A leucine on a short helix of the Cetobacterium 10 kDa chaperonin marked the site for this antibody Fv, offering a nonpolar foothold among serines, asparagines and acidic side chains. All structures and binding effects below were model predictions, and experiments might show otherwise.

Target sequence: MKIKPIGKRVLVKTINLEEKTSTGIILIQNNEEKNYRIGEIISLSTDSEVNSLFSINDKVIFSKKSGVKINDSSKEQILLNLEEIFGIIEE

Starting design: VH: QVQLVQSGAEVKKPGASVKVSCKASGYTFTDYDMNWVRQAPRQGLEWMGMIILTYNFTRYAQKFKDRVTMTRDTSTSTVYMELSSLRSEDTAVYYCARALIYEGGVFIAYWGQGTLVTVSS VL: DIVMTQTPLSLSVTPGQPASISCRSSESLVLIDKYQKLYWYLHKPGQPPQLLIYLVSNRFSGVPDRFSGSGSGTDFTLKISRVEAEDVGVYYCMQNYVKPDTFGGGTKVEIK

The predicted pose of the binder on its target:
Amino acid sequence: MKIKPIGKRVLVKTINLEEKTSTGIILIQNNEEKNYRIGEIISLSTDSEVNSLFSINDKVIFSKKSGVKINDSSKEQILLNLEEIFGIIEE
Amino acid sequence: QVQLVQSGAEVKKPGASVKVSCKASGYTFTDYDMNWVRQAPRQGLEWMGMIILTYNFTRYAQKFKDRVTMTRDTSTSTVYMELSSLRSEDTAVYYCARALIYEGGVFIAYWGQGTLVTVSS
Amino acid sequence: DIVMTQTPLSLSVTPGQPASISCRSSESLVLIDKYQKLYWYLHKPGQPPQLLIYLVSNRFSGVPDRFSGSGSGTDFTLKISRVEAEDVGVYYCMQNYVKPDTFGGGTKVEIK
């Protein structure tokens, strides 16, 4: 399913951040225990404010309960309003 | 009638800082993003970062993020770019560049005259 | 970072003859968005850079129709149908599809 955001909206794919211990062992956090989610922007609406703030591949943080969830058999996508995005993750 | 007028040329020693100003006129200052782009001698154009004036929000290229600060003064319609810990390779012409808004894109359209910053011992 | 590679590095062109400049991106600029965020700039001697083409193929206000842009994905082209003396300078492609914004290395156009 291809989704083109309209208005002040972006489309993200959900991602999981990996953490490493001081010995390099990879820890995968259980996102269901947190009140936030992280997504990578895969599409932007044509809105000027959205295009000023965000670019494709930006990693953004938002509330676990936010957005319209669209489940594809291989990936989860979430359609978010601009106001539901709390910030851009650097690094 | 968009005008971007930058501060004059500067000569600095390694390790110093420089602060370049860009005064905007001919439009509503906070409606458009401001970018900074530099060109070292015999080199191409290099994007340094931008400030979204509506939100006072900055995005920096990774190369500069620890040394660059972009600020605004809405009362004077002026944007500033400060680059610290200068090295000889920071010798360049520095441009402020205002975005234009189009459906599906926000992109550099209007450029200041440039400010030469020379870093030498 | 997306690397933008321009060819050739320089052109020497007889006035009135065509010129063609290639720009290749290290990643496709086509995803599910309907626009490709690819631009062309001209840096004439003694002047600041100026916008020529936005979103692959759209001429900016005041740009002569002898300039045209085309391409998709990773391959983009700027064409000048008849080069004039005032077209001398360095041409840059640029993308702002992903941050940071990146420019090509430039193509210097000279008159023979």

Numbering ran sequentially along each chain and followed no antibody scheme. Binder residues are marked heavy or light.

In the starting model, heavy I52 and Y55 rested against that leucine, target L53, while heavy R59 hydrogen-bonded to its backbone and heavy D33 to neighboring target S52. CDR-H3 lay across target T46, S48, N51 and S52, and the light chain reached target S43, T46, N51, I56 and N57. Each mutant was built on the best design so far, called the current lead, and compared with it.

## Light K37F + V98G

When light K37F + V98G was introduced into the starting design, predicted binding declined. Light K37 had hydrogen-bonded to target N51, and light V98 had rested on target I56 and N57. Phenylalanine cannot donate that bond and glycine has no side chain to pack, but the mutant could not be placed reliably, so the cause stayed open.

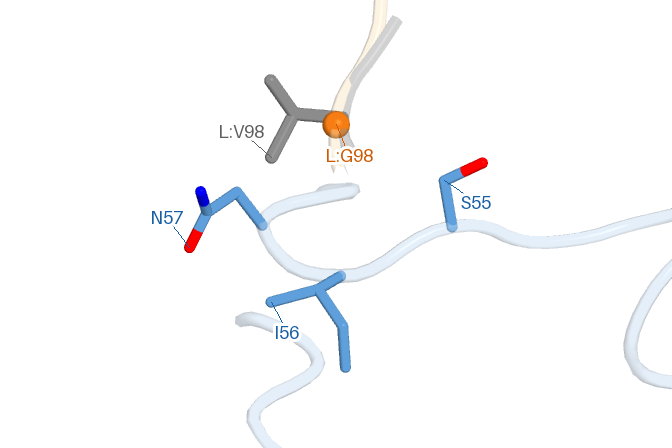
Light V98G, with the old side chain in gray, the new residue in orange and target S55, I56 and N57 in blue. Throughout, dashed lines are the polar contacts of just the one model drawn; the text follows the consensus of the predictions, so the two can differ.

## Light L31F + K37R

The light L31F + K37R mutant looked like a worse predicted binder than the current lead. Light L31 had only grazed target I42 and I56, while light K37 bonded to target N51. Both mutations added bulk, which may have crowded CDR-L1, though no dependable complex was available to show it.

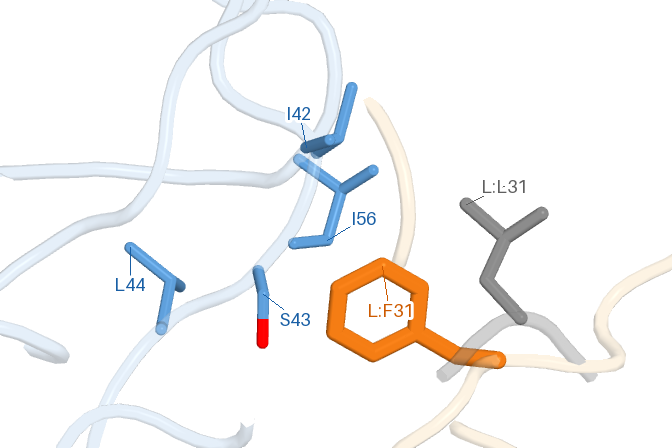
Light L31F beside target I42, S43, L44 and I56.

## Heavy D33E + light V98L

With heavy D33E + light V98L, the binder's expected affinity fell. Each side chain grew by one carbon, which could have disturbed the heavy D33 bond to target S52 or the light V98 fit against target I56 and N57. The binding geometry was uncertain, and the starting design remained the lead.

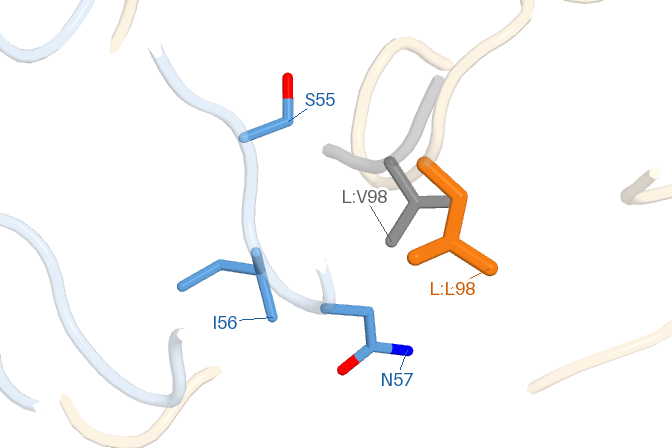
Light V98L beside target S55, I56 and N57.

## Heavy Y55R

When heavy Y55R was introduced, predicted binding improved. The CDR-H2 tyrosine had hydrogen-bonded to target E49 and lain against target E49 and L53. Arginine kept the leucine contact and formed salt bridges with target E49 and E83, suggesting that a long, positive side chain suited this acidic edge. Heavy Q62 also gained a bond to the target E91 backbone, and heavy V106 reached target S48. This mutant became the current lead.

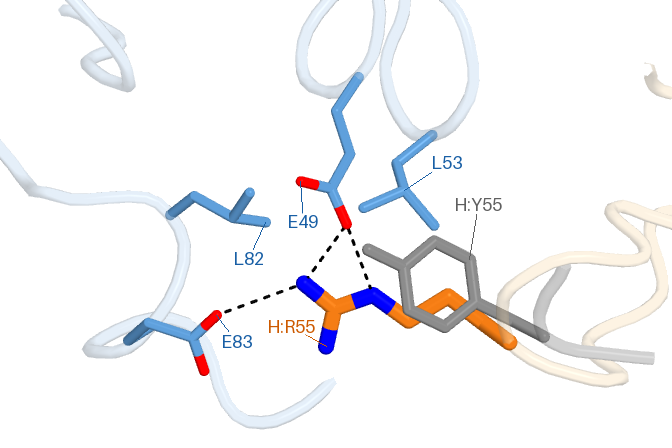
Heavy Y55R among target E49, L53, L82 and E83.

## Heavy R55Y + light V30L

The heavy R55Y + light V30L mutant looked weaker than the current lead in the predictions. Restoring tyrosine traded the salt bridges for a hydrogen bond to target E49, and the bonds from heavy Q62 to target E91 and heavy G104 to target T46 disappeared. Light position 30 made no lasting contact either way, so the reversion was the likelier cause.

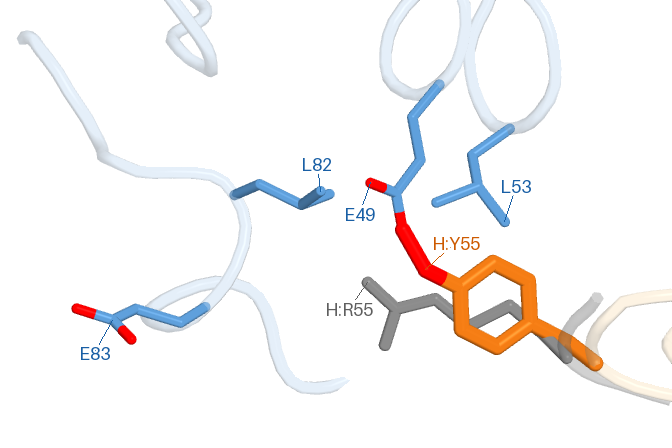
Heavy R55Y among target E49, L53, L82 and E83.

## Heavy T54S

With heavy T54S, expected affinity held about steady. Neither threonine nor serine at this CDR-H2 position engaged the target consistently, so the lost methyl group apparently mattered little. The current lead kept its threonine.

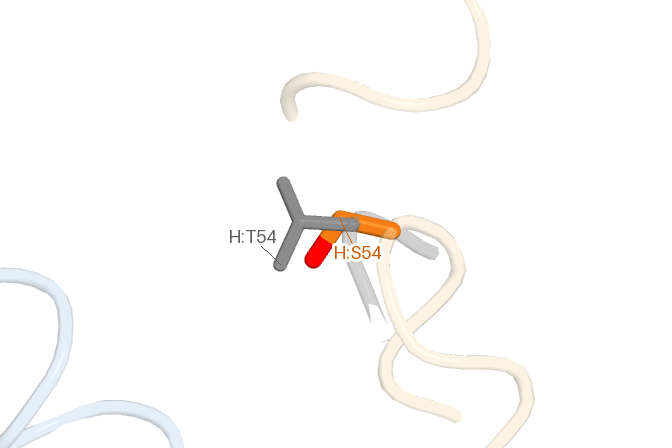
Heavy T54S, with no target residue near enough to be drawn.

## Heavy D33N + V106L

When heavy D33N + V106L was introduced, computed binding declined. Heavy N33 still hydrogen-bonded to target S52, but through that residue's backbone. In CDR-H3, heavy L106 kept target N51 and S52 and lost target S48. Either the loss of aspartate's charge or the altered packing could have been responsible.

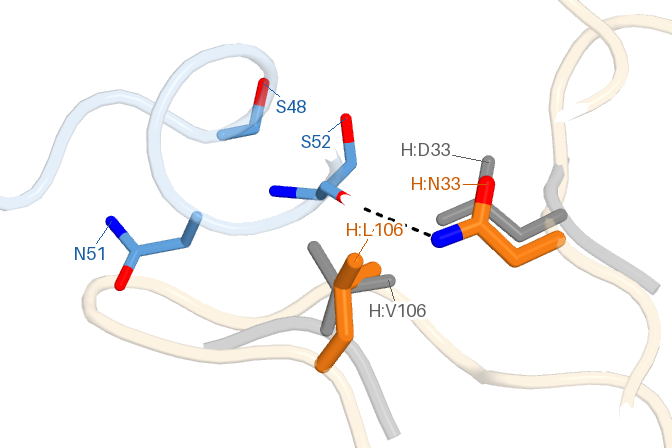
Heavy D33N + V106L beside target S48, N51 and S52.

## Heavy D33Y + light D33W

The heavy D33Y + light D33W mutant looked like a poorer predicted binder than the current lead. Heavy Y33 both bonded to and pressed against target S52, light W33 lay on target K4, which the aspartate had only brushed, and light I32 met target S43. However, heavy R55 lost its salt bridge to target E83, and heavy F57 and V106 came off target I88 and S48, respectively. The rings may have made local contacts at the expense of the wider fit.

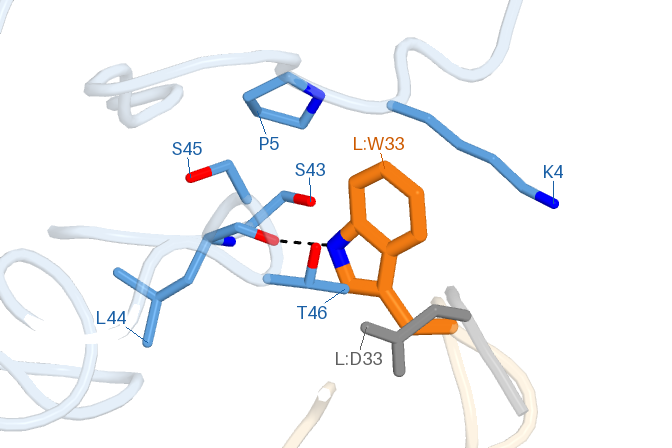
Light D33W near target K4, P5 and S43 through T46.

## Heavy D33F + light L31V

With heavy D33F + light L31V, expected affinity fell sharply, and no trustworthy complex emerged. Phenylalanine had no polar group to replace the heavy D33 bond to target S52, and valine shortened a light-chain residue that had rested on target I56. Both losses were plausible contributors.

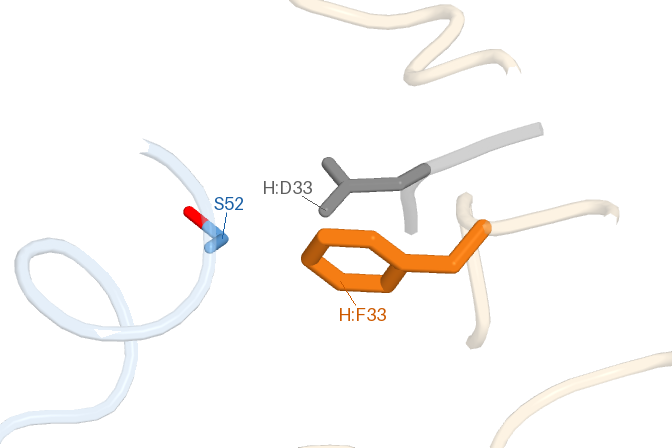
Heavy D33F beside target S52.

## Heavy R59K + light N96Q

When heavy R59K + light N96Q was introduced, predicted binding declined steeply. Heavy R59 had bonded to the target L53 backbone, paired with target D58 and leaned on target I88, whereas light N96 scarcely reached target S55. Lysine keeps the charge but lacks arginine's flat, donor-rich tip. That was a likely cause, although the paired mutation and an unresolved binding mode left it unproven.

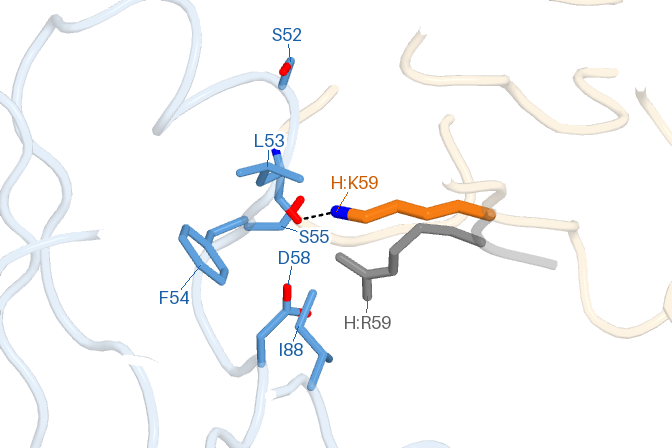
Heavy R59K near target S52 through S55, D58 and I88.

## Heavy F57M + G104Y

The heavy F57M + G104Y mutant looked like a weaker modelled binder than the current lead. Methionine preserved the contact with target I88. Heavy G104 had shared a backbone hydrogen bond with target T46, which tyrosine merely skimmed, and heavy Q62 lost its bond to target E91. Glycine's flexibility may have helped CDR-H3 settle, but the mutations were not separated.

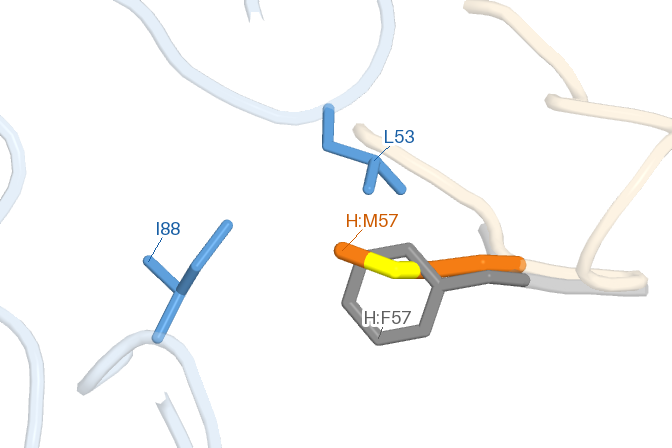
Heavy F57M beside target L53 and I88.

## Heavy R59P

With heavy R59P, expected affinity dropped greatly, and the binder's placement became uncertain. Proline could supply neither the salt bridge to target D58 nor the bond to the target L53 backbone, and it may also have distorted CDR-H2. The heavy Y55R mutant remained the lead.

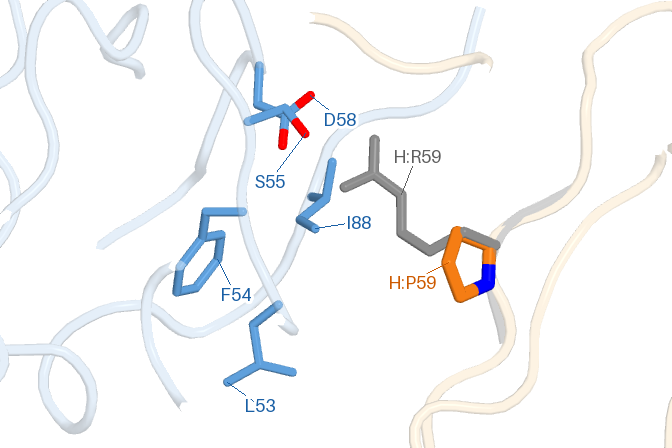
Heavy R59P laid onto the earlier design's pose, near target L53, F54, S55, D58 and I88.

## Heavy I52V + light V56A

When heavy I52V + light V56A was introduced, predicted binding improved greatly. The smaller heavy V52 touched target S52 as well as L53, while light position 56, in CDR-L2, had no stable contact before or after. Heavy F57 gained target L53, light L31 gained target L44, and light D33 formed a salt bridge with target K2. The heavy Q62 and G104 bonds were lost, as was heavy V106's contact with target N51. Trimming may have let the Fv reseat, though neither mutation could be credited alone. Both were carried forward.

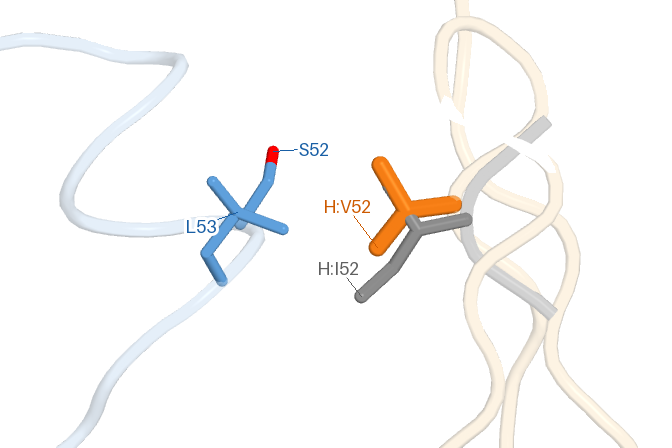
Heavy I52V beside target S52 and L53.

## Heavy V106Y + light Y35L

The heavy V106Y + light Y35L mutant looked like a far worse predicted binder than the current lead. Heavy position 106 shifted from target S48 to S52, and light L35 hardly reached target T46, where tyrosine had rested. Heavy I101 gained target N51 and S52, but heavy V52, light L31 and light D33 lost target S52, L44 and K2, respectively, suggesting a disturbance across both chains.

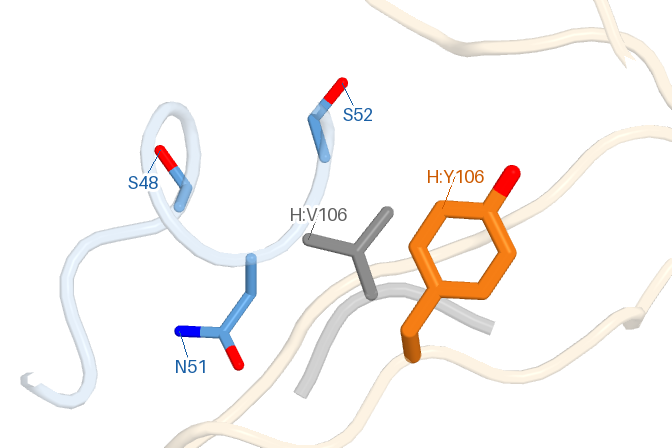
Heavy V106Y beside target S48, N51 and S52.

## Light L31Y + D33V

With light L31Y + D33V, expected affinity fell. Light Y31 kept target L44 and added hydrogen bonds to target N51 and the target S45 backbone. Light V33, however, gave up aspartate's salt bridges with target K2 and K4. The lost charge pairing may have outweighed the added bonds.

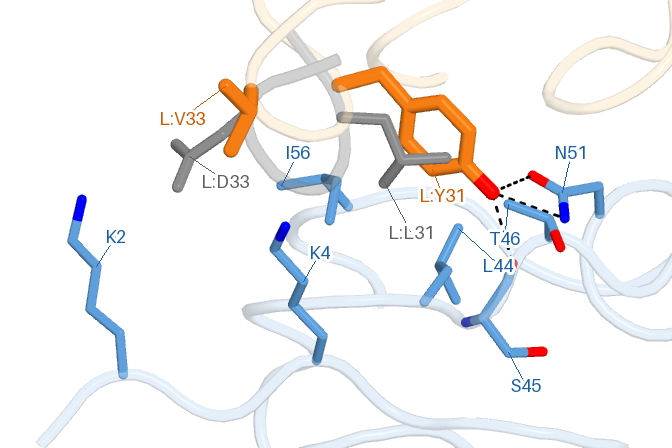
Light L31Y + D33V near target K2, K4, L44, S45 and N51.

## Heavy T30L + G105L

When heavy T30L + G105L was introduced, computed binding improved. Heavy L105 settled against target T46, where glycine had made no lasting contact, and heavy V106 regained target N51, although light K37 lost its bond to that residue. Heavy position 30 never engaged the target steadily, making the CDR-H3 packing the likelier, though unisolated, cause. Both mutations entered the current lead.

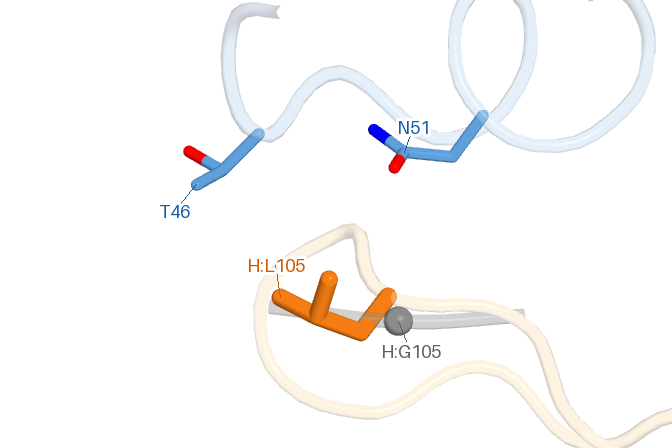
Heavy G105L beside target T46 and N51.

## Heavy R55N + light L31Y

The heavy R55N + light L31Y mutant looked like a worse predicted binder than the current lead. Heavy N55 lost the salt bridge to target E49 and only grazed target L53. Light Y31 added bonds to target N51 and the target L44 and S45 backbones. Among other shifts, heavy V52 left target L53 and light Y97 lost its backbone bond to target I56. Again, extra hydrogen bonds apparently failed to offset the losses.

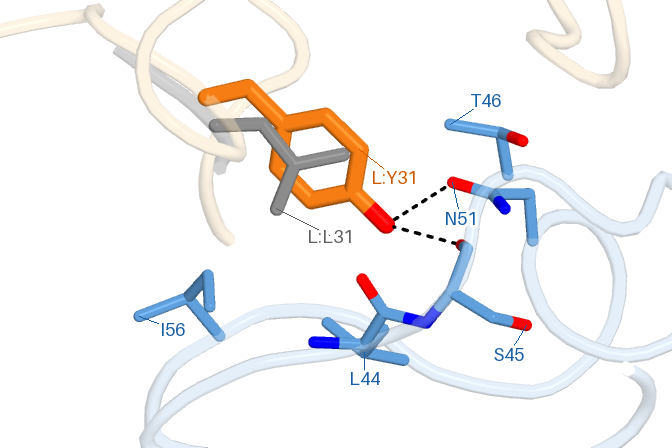
Light L31Y near target L44, S45, T46, N51 and I56.

## The best design and the target's preferences

The best design carried heavy T30L + I52V + Y55R + G105L and light V56A. It was predicted to bind far better than the start, with a confidently modelled interface.

Final design: VH: QVQLVQSGAEVKKPGASVKVSCKASGYTFLDYDMNWVRQAPRQGLEWMGMIVLTRNFTRYAQKFKDRVTMTRDTSTSTVYMELSSLRSEDTAVYYCARALIYEGLVFIAYWGQGTLVTVSS VL: DIVMTQTPLSLSVTPGQPASISCRSSESLVLIDKYQKLYWYLHKPGQPPQLLIYLASNRFSGVPDRFSGSGSGTDFTLKISRVEAEDVGVYYCMQNYVKPDTFGGGTKVEIK

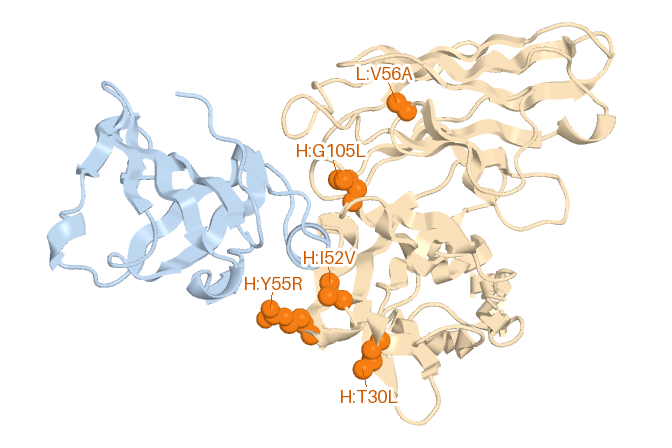
The whole final complex, with the target in pale blue, the binder in pale orange and side chains that differ from the start as orange spheres.

The predictions favored nonpolar packing around target L53, flanked by charge pairs. That meant a compact valine at heavy 52, phenylalanine at heavy 57, and arginines at heavy 55 and 59 facing target E49 and D58. They also favored aspartate at heavy 33 for target S52, leucine at heavy 105 and tyrosine at light 35 against target T46, and valine at heavy 106 beside target S48 and N51. Light L31, Y97 and V98 covered target I56, while acidic light D33 faced target K2 and K4.

The predictions argued against replacing heavy R59 or removing the charge at heavy 55. Replacing either chain's D33, enlarging heavy V106, and changing light L31, Y35, K37 or V98 also fared poorly, though only paired mutations tested these. Added hydrogen bonds or aromatic contacts were not favored when a salt bridge was lost along the way.